The target is an HTH hxlR-type domain-containing protein from Micromonosporaceae.

Target sequence: MQEFETFYAAVKLCGHRWTLEILTSLQQQPMRFTDLLQTIRPTPSAKSLNEALRRMQDRDLIGRSSNDEGLLYQLTPAGRQLIPLLLGFMQEIRQWAERYHDSAAPVTGTRPARRP

Starting binder sequence: SNLSLLEEALELFSPEGSKKLIRASARQFKATSSKRLKRFYFKLMGIFIENFEDEHPEYFTSEDAKELKKLLEEGDLDKFDEALELAEKIMNQ

Predicted starting complex, target first:
């Protein structure tokens, strides 16, 4: 369904392995690849971490730069601004799931009525 | 507080969190008569299953997992209950 594609993409991004961990690690400071391997728990494989970093670079959420210590990953402005949005989105999804996961529970509550 | 929010978000991808996501999607699928919204919730359930597989690929080695992926890619609304049953079987082993 094309009209919901932005929403689907957001949910996919939230659940891509290592995405949230990388974003929050880089929010603290720019990091080398080996720093990310040492910081993220459980420890990712080098292959999976590299794949996650490529996906995030492709989406302009992180970039690379050089300094005296070598190549560092860093948040772009888009990546930095996305963190609270993603975490808030996930919080809302969690609350929704808590409310509606039990098929026996009533569908009543504060939700607005749907129009036919 | 981003660390606390991160921990809560990662719990959502645990087996228990993922089951709740899938069941909430299924409940909403069944509650609506709109085919547009049924397609939305079917796709949403598929995304939650995909996210769970990324975190727990060891659950998805069986023939049931191959059939589930086929059903999710096809998106046939008449087969939603079959897809849900497979997903729950896979996640509960």
């Amino acid at each position: 369904m094309q009209e919901f594609e932005t929403f689907y993409a957001a949910v996919k991004l939230c659940g891509h392995r290592w995405t949230l961990e990388i974003l929050t690690s880089l929010q603290q400071q720019p990091m080398r690849f080996t720093d990310l391997l040492q910081t993220i728990r459980p420890t990712p494989s080098a292959k999976s971490l590299n794949e996650a970093l490529r996906r995030m670079q492709d989406r302009d959420l992180i970039g690379r730069s050089s300094n005296d210590e070598g190549l560092l990953y860093q948040l772009t402005p888009a990546g930095r601004q996305l963190i609270p949005l993603l975490l808030g989105f996930m919080q809302e999804i969690r609350q929704w799931a808590e409310r509606y996961h039990d098929s026996a529970a009533p569908v009543t509550g504060t939700r607005p009525a749907r129009r036919p | 507080s981003n660390l606390s929010l991160l921990e809560e978000a990662l719990e959502l991808f645990s087996p228990e969190g993922s089951k709740k996501l899938i069941r909430a999607s299924a409940r909403q699928f069944k509650a609506t008569s709109s085919k547009r919204l049924k397609r939305f919730y079917f796709k949403l359930m598929g995304i939650f299953i995909e996210n769970f597989e990324d975190e727990h690929p060891e659950y998805f080695t069986s023939e049931d997992a191959k059939e589930l992926k086929k059903l999710l890619e096809e998106g046939d609304l008449d087969k939603f209950d079959e897809a849900l049953e497979l997903a729950e079987k896979i996640m509960n082993q």

Every structure and binding effect described here is a computational prediction, not a measurement.

## Variant 1

Are L to Q at position 5 and S to A at position 25 likely to make the binder stickier? Binder L5, in helix 1, rests against target L87, while binder S25, in helix 2, grazes target W96.

Prediction: Yes, likely stickier, and this becomes the parent sequence on which later variants build. Both new residues keep the old contacts, while binder N2 loses its contact with target L87. The contacts do not explain the gain, and neither mutation can be credited alone.

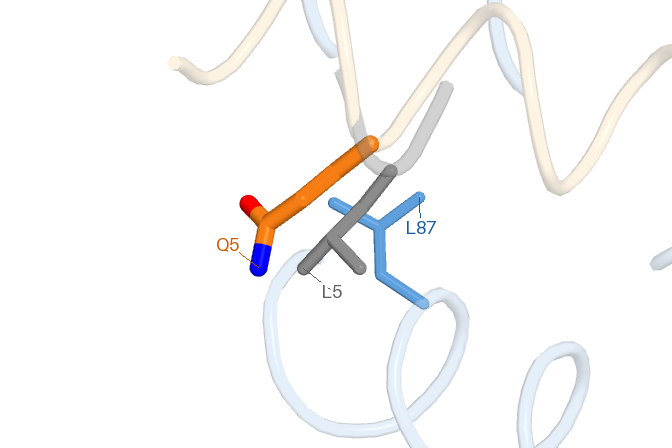
L to Q at position 5, with the old side chain gray, the new one orange and target L87 blue. Dashes in these pictures mark polar contacts in a single prediction; the text counts only contacts that most of the models share.

## Variant 2

How do L to D at position 12 and N to H at position 51 rate for binding? Binder L12 lies against target M90, I93 and R94. Binder N51, in helix 3, touches target G15 and hydrogen-bonds to the V11 backbone.

Prediction: Very harmful, most likely. No reliable bound arrangement emerges. Burying a charge beside methionine and isoleucine is a plausible cause, though histidine could also disrupt the backbone bond.

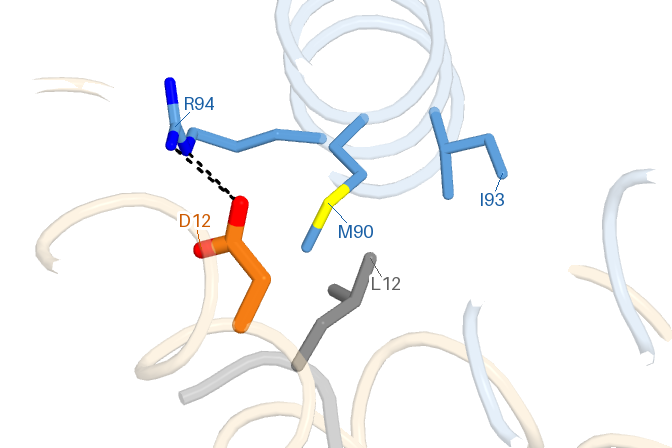
L to D at position 12, with target M90, I93 and R94.

## Variant 3

Does L to Y at position 44 improve binding? Binder L44, in helix 3, nestles against target F7 and V11.

Prediction: No, modelled binding is far worse. The binder can no longer be placed with confidence. This hydrophobic patch probably lacks room for a larger ring with a polar hydroxyl.

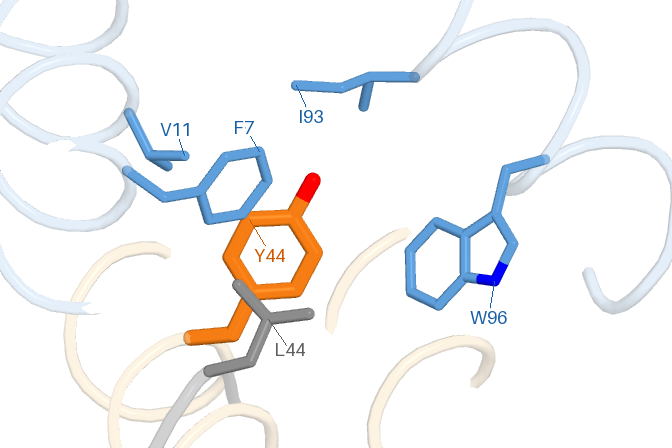
L to Y at position 44, with target F7, V11, I93 and W96.

## Variant 4

Is F to V at position 13, with F to D at position 40, an upgrade over the parent sequence? Binder F13 covers target C14, G15 and M90, and binder F40 meets target F4, F7 and Y8.

Prediction: No, it is a large downgrade. The complex has no dependable structure. Valine probably leaves a gap, and aspartate brings charge into an aromatic cluster, so either could be responsible.

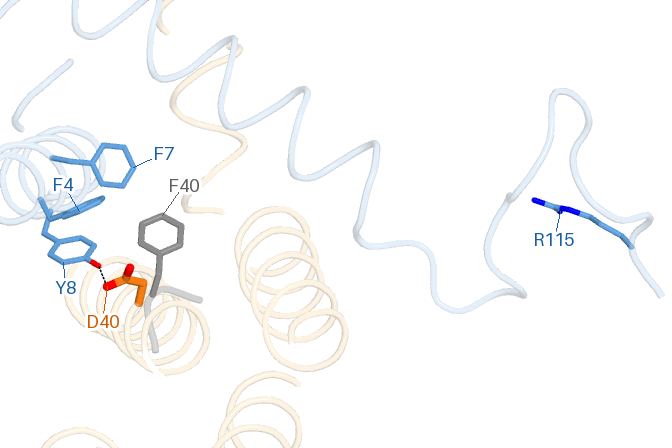
F to D at position 40, with target F4, F7, Y8 and R115.

## Variant 5

Are L to Y at position 10 and R to L at position 23 likely to tighten the binder's grip? Binder L10 touches target L20 and E21, and binder R23 touches target H101.

Prediction: No, the expected grip is weaker. Binder Y10 hydrogen-bonds to target E21 but leaves target L20, while binder L23 still meets target H101. Binder L21 gains target A97, and binder L12 loses target I93. Lost hydrophobic packing may outweigh the additions, but the two mutations are not separated.

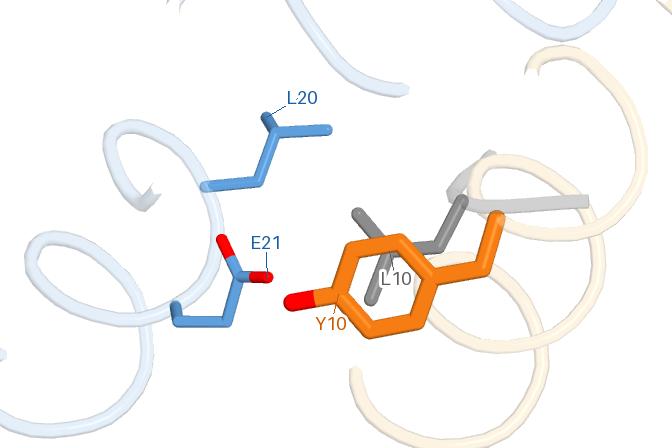
L to Y at position 10, with target L20 and E21.

## Variant 6

How does A to F at position 24 rate as a modification? Binder A24, in helix 2, sits against target W96, A97 and Y100.

Prediction: Harmful, most likely. The binder shifts, and its new ring meets target F89, I93 and W96. Other contacts form too, but binder K20 loses its salt bridge to target E98, and binder L12 leaves target R94. The original fit apparently needs a small residue here.

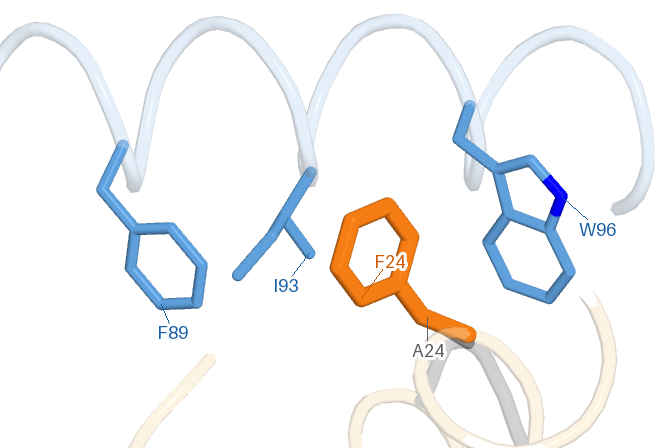
A to F at position 24, with the old binder overlaid on the new pose beside target F89, I93 and W96.

## Variant 7

Does R to L at position 27 help the binder hold its target? Binder R27, in helix 2, reaches a target loop, touching S103 and hydrogen-bonding to the D102 backbone.

Prediction: No, computed binding falls sharply. The binder's placement becomes uncertain. Leucine's side chain cannot form hydrogen bonds, which likely makes it a poor partner for exposed backbone.

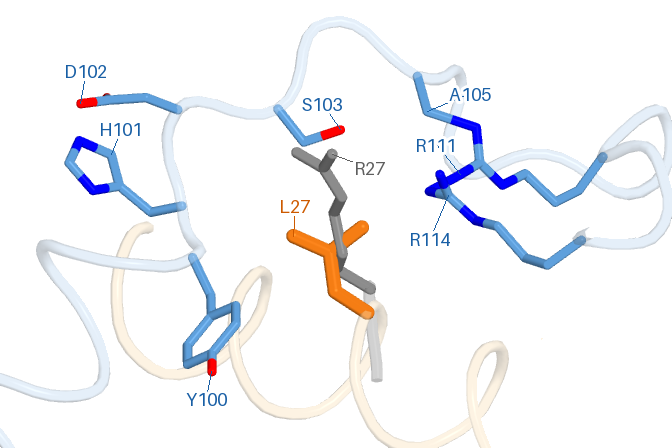
R to L at position 27, with target residues including Y100, H101, D102 and S103.

## Variant 8

Are F to T at position 13 and Y to I at position 41 a step up from the parent sequence? Binder F13 contacts target C14, G15 and M90, while binder Y41 only brushes target W96.

Prediction: No, they are a long step down. No trustworthy complex results. Both smaller replacements for binder F13 accompany severe losses, suggesting that its ring matters, although each comes with a second mutation.

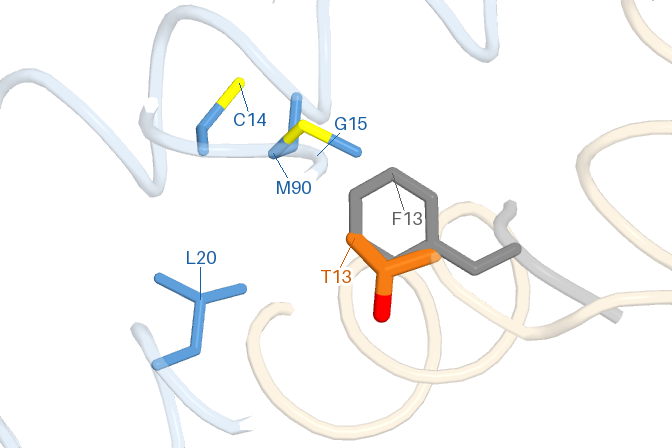
F to T at position 13, with target C14, G15, L20 and M90.

## Variant 9

Is R to N at position 27 likely to make the binder stickier? Binder R27 bonds to the backbone of target D102 and leans on S103.

Prediction: Yes, likely stickier, and the mutation joins the parent sequence. Binder N27 hydrogen-bonds to the backbones of target Y100 and H101, although binder L12 loses target I93. Given the leucine result, this site seems to reward hydrogen bonding without needing a charge, and a short amide may be less costly to hold still than arginine.

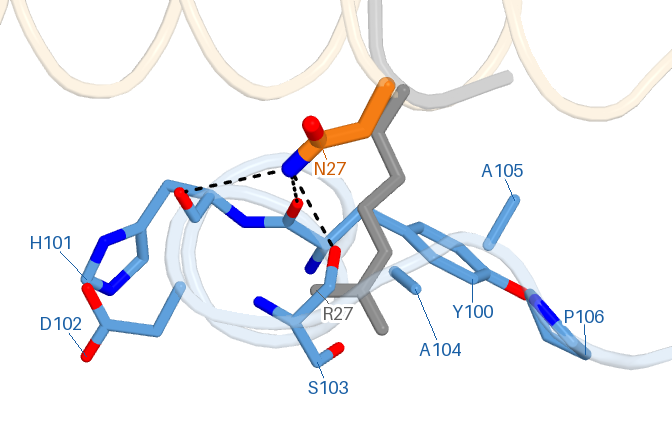
R to N at position 27, with target Y100 through P106.

## Variant 10

How does E to K at position 8 rate for binding? Binder E8, in helix 1, makes only glancing contact with target Q91 and R94.

Prediction: Neutral, most likely, so the parent sequence stays. Binder K8 lies along target R94, and binder A24 gains target H101. Tolerance of a reversed charge suggests that this position contributes little electrostatically.

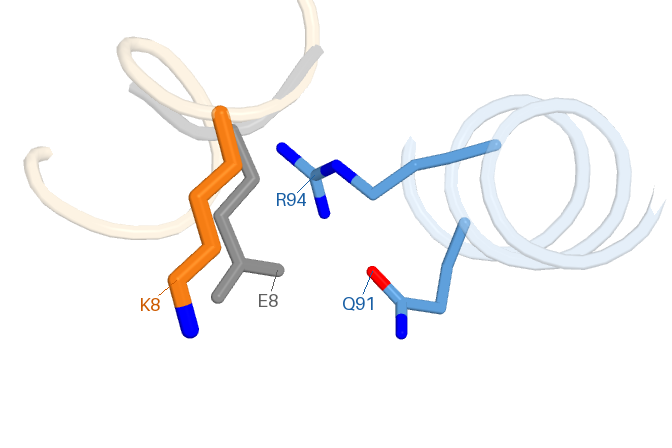
E to K at position 8, with target Q91 and R94.

## Variant 11

Does E to R at position 55 make the binder bind better? Binder E55, in helix 3, forms a salt bridge with target R17 but sits near the negative target E21.

Prediction: Yes, modelled binding goes up, and this is the new parent sequence. Binder R55 forms a salt bridge with target E21, lies against R17 and hydrogen-bonds to the G15 and H16 backbones. Binder L12 regains target I93, and binder A24 gains target H101. Turning repulsion into attraction while adding backbone bonds probably outweighs losing the old bridge.

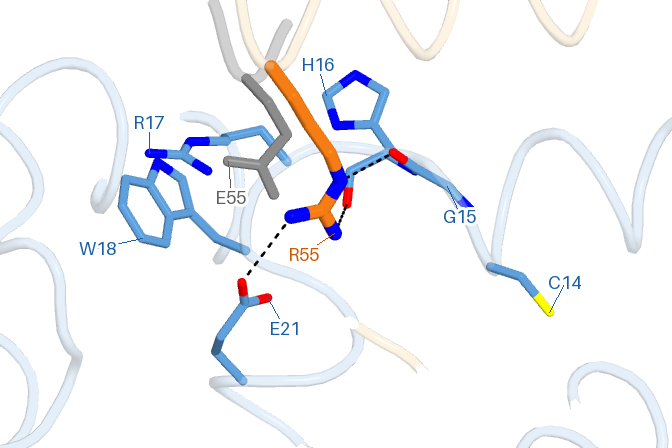
E to R at position 55, with target C14 through W18 and E21.

## Variant 12

Is Q to F at position 28, with I to Q at position 47, an upgrade? Binder Q28 touches target W96 and Y100, and binder I47 touches target Y8, V11 and K12.

Prediction: No, it is a downgrade. Binder F28 keeps both partners, but binder Q47 loses target Y8 and binder A24 loses target H101. Gains elsewhere include a salt bridge from binder K43 to target E5. A polar residue in isoleucine's hydrophobic seat may be the cost, though neither mutation is tested alone.

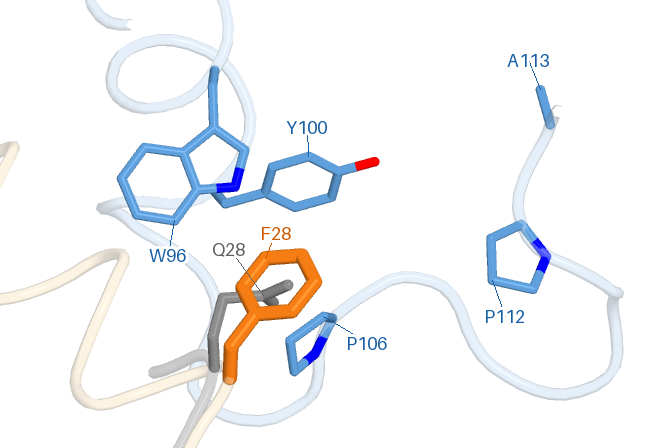
Q to F at position 28, with target residues including W96 and Y100.

## Variant 13

Is N to T at position 2 likely to make the binder cling more tightly? Binder N2 hydrogen-bonds to target Q27 and touches target L87.

Prediction: No, likely unchanged, and the mutation is not kept. Binder T2 only skims target T24, Q27 and L87. The lost hydrogen bond seems to be worth little, perhaps because water can replace it near the chain's end.

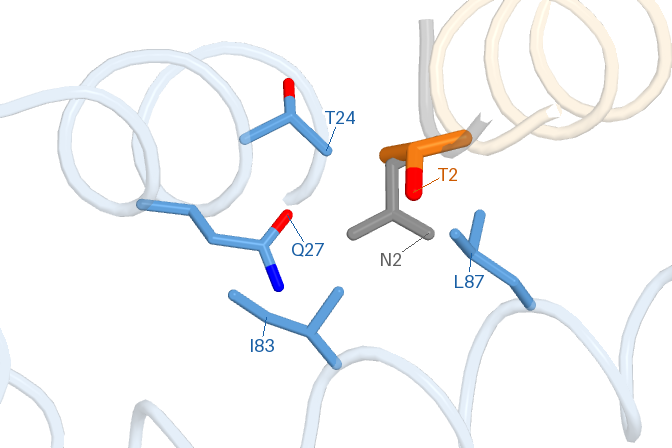
N to T at position 2, with target T24, Q27, I83 and L87.

## Variant 14

How do R to A at position 36 and F to Y at position 40 rate together? Binder R36 contacts target F4 and forms a salt bridge with E3. Binder F40 sits among target F4, F7 and Y8.

Prediction: Harmful, most likely. Binder A36 has no lasting contact, while binder Y40 keeps its aromatic partners and adds a backbone hydrogen bond with target Y8. Losing arginine's contacts is the likelier cause, but the added hydroxyl cannot be ruled out.

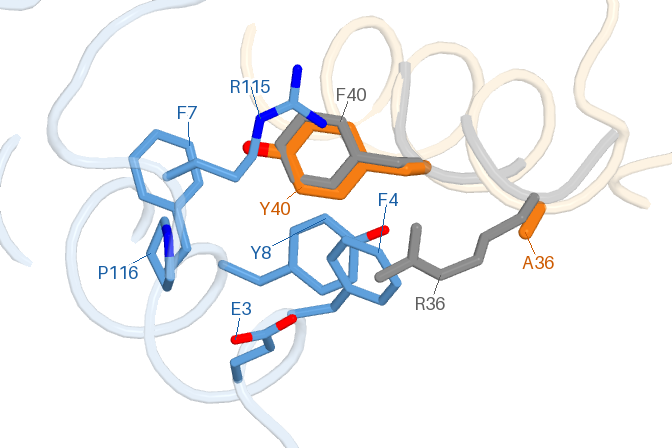
R to A at position 36 and F to Y at position 40, with target residues including E3, F4, F7 and Y8.

## Variant 15

Does D to S at position 54 strengthen binding? Binder D54, in helix 3, hydrogen-bonds to target H16 and the backbone of target R17.

Prediction: No, expected binding stays about the same, and the parent sequence keeps aspartate. Binder S54 touches target H16 and preserves the bond to the R17 backbone. A small polar side chain appears to be enough.

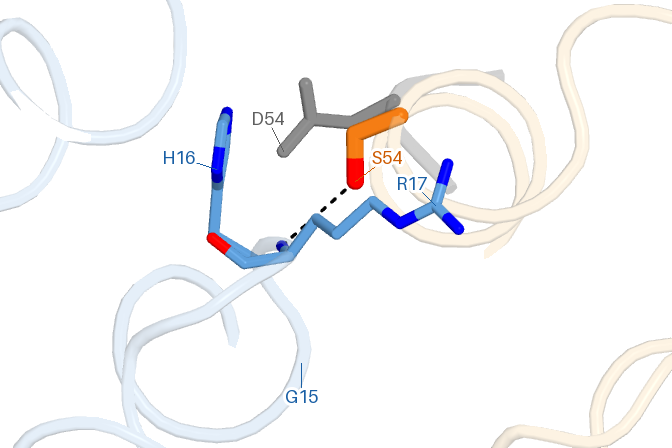
D to S at position 54, with target G15, H16 and R17.

## Variant 16

Is L to Q at position 3 an upgrade over the parent sequence? Binder L3, early in helix 1, scarcely reaches target Q28.

Prediction: No, it is a sideways move and is not carried forward. Binder Q3 makes no consistent target contact, so this position probably lies outside the working interface.

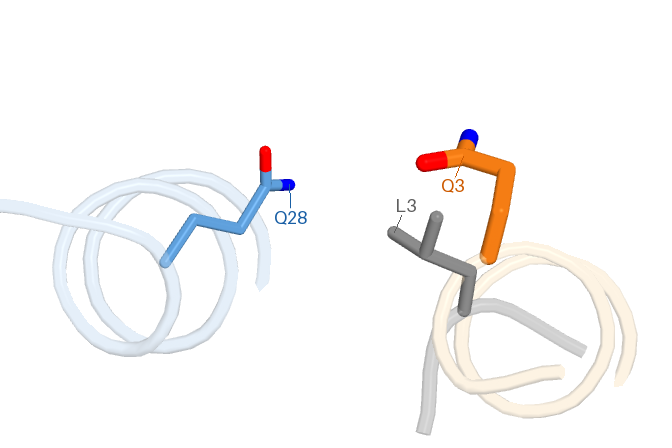
L to Q at position 3, with target Q28.

## Variant 17

Is Y to I at position 41, on its own, likely to make the binder stickier? Binder Y41, in helix 3, lightly touches target W96 and A113.

Prediction: No, likely less sticky. Binder I41 has no stable target contact. Binder A24 loses target H101, binder N27 loses its bond to that residue's backbone, and binder R36 loses packing against target E3. Tyrosine may therefore help indirectly, by holding other binder residues in place.

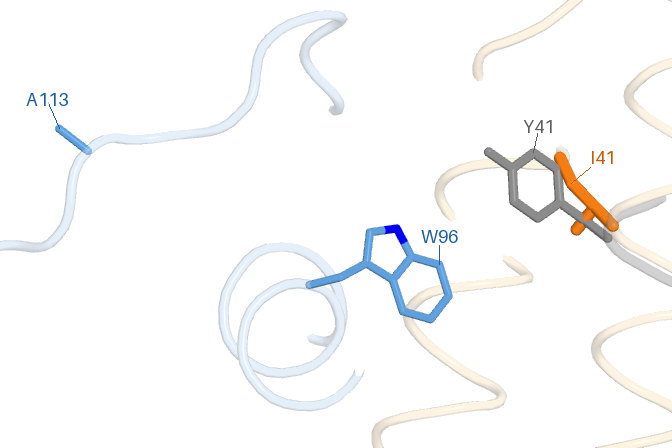
Y to I at position 41, with target W96 and A113.

## Variant 18

How does D to Y at position 54 rate as a modification? Binder D54 has hydrogen bonds to target H16 and the R17 backbone.

Prediction: Harmful, most likely. Binder Y54 rests on target H16 but makes neither bond. Since serine keeps the backbone bond and is tolerated, the likely problem is losing that bond, adding bulk, or both.

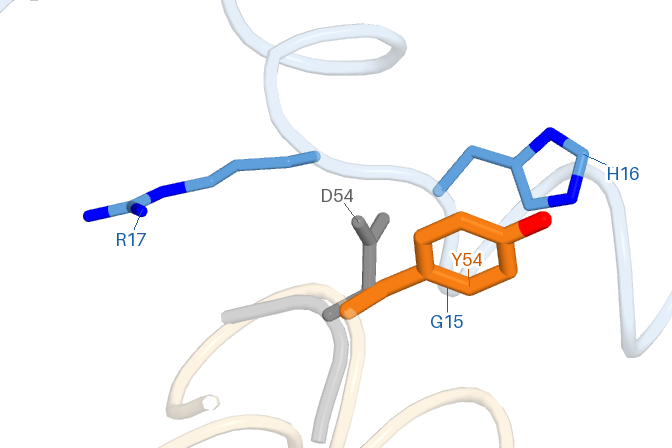
D to Y at position 54, with target G15, H16 and R17.

## Variant 19

Do Q to L at position 5 and R to E at position 55, both returns to starting residues, improve binding? Binder Q5 touches target L87, and binder R55 engages target G15, H16, R17 and E21.

Prediction: No, computed binding is worse. Binder L5 still meets target L87, but binder E55 merely grazes target R17, and binder A24 loses target H101. Variant 11 points to position 55 as the probable cause, leaving the role of position 5 unresolved.

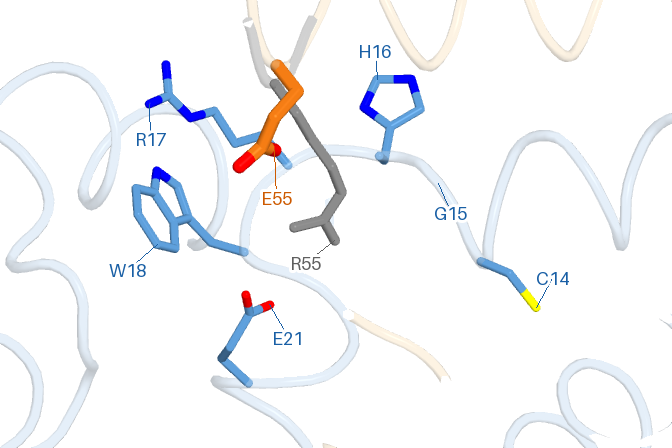
R to E at position 55, with target C14 through W18 and E21.

## The final design

Variant 11 is the best overall and is predicted to bind far better than the starting design. It carries L to Q at position 5, S to A at position 25, R to N at position 27 and E to R at position 55, and its interface is modelled with confidence.

Final binder sequence: SNLSQLEEALELFSPEGSKKLIRAAANQFKATSSKRLKRFYFKLMGIFIENFEDRHPEYFTSEDAKELKKLLEEGDLDKFDEALELAEKIMNQ

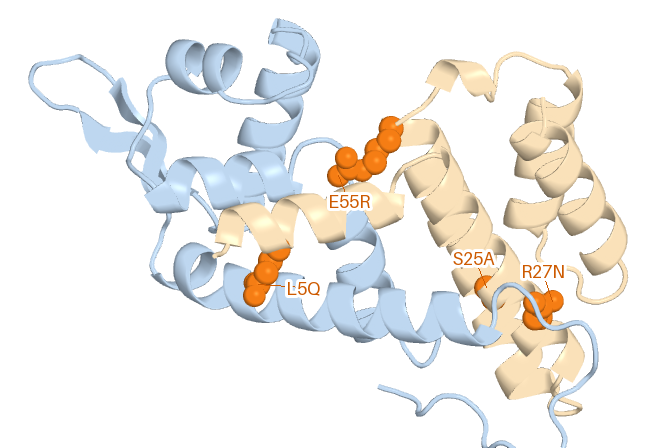
The final complex, with the target pale blue, the binder pale orange and side chains that differ from the start as orange spheres.

## What this target wants

The predictions favor a closely fitted hydrophobic center. Binder L12 and F13 cover target I93, R94, C14, G15 and M90, while binder F40, L44, I47 and F48 cover target F4, F7, Y8, V11 and W96. Leucine suits positions 12 and 44, and a small residue suits position 24. The case for phenylalanine at 13 and 40, isoleucine at 47 and arginine at 36 rests on paired mutations. Tyrosine at 41 is worth keeping despite its slight contact.

Around that center, the predictions favor polar side chains that bond to the target's backbone: asparagine at 27, aspartate or serine at 54, and arginine at 55, which also pairs with target E21. Binder positions 2, 3 and 8 tolerate the changes tried. The predictions argue against charged or polar replacements in the hydrophobic center, large rings at 24, 44 or 54, leucine at 27, and a negative charge at 55.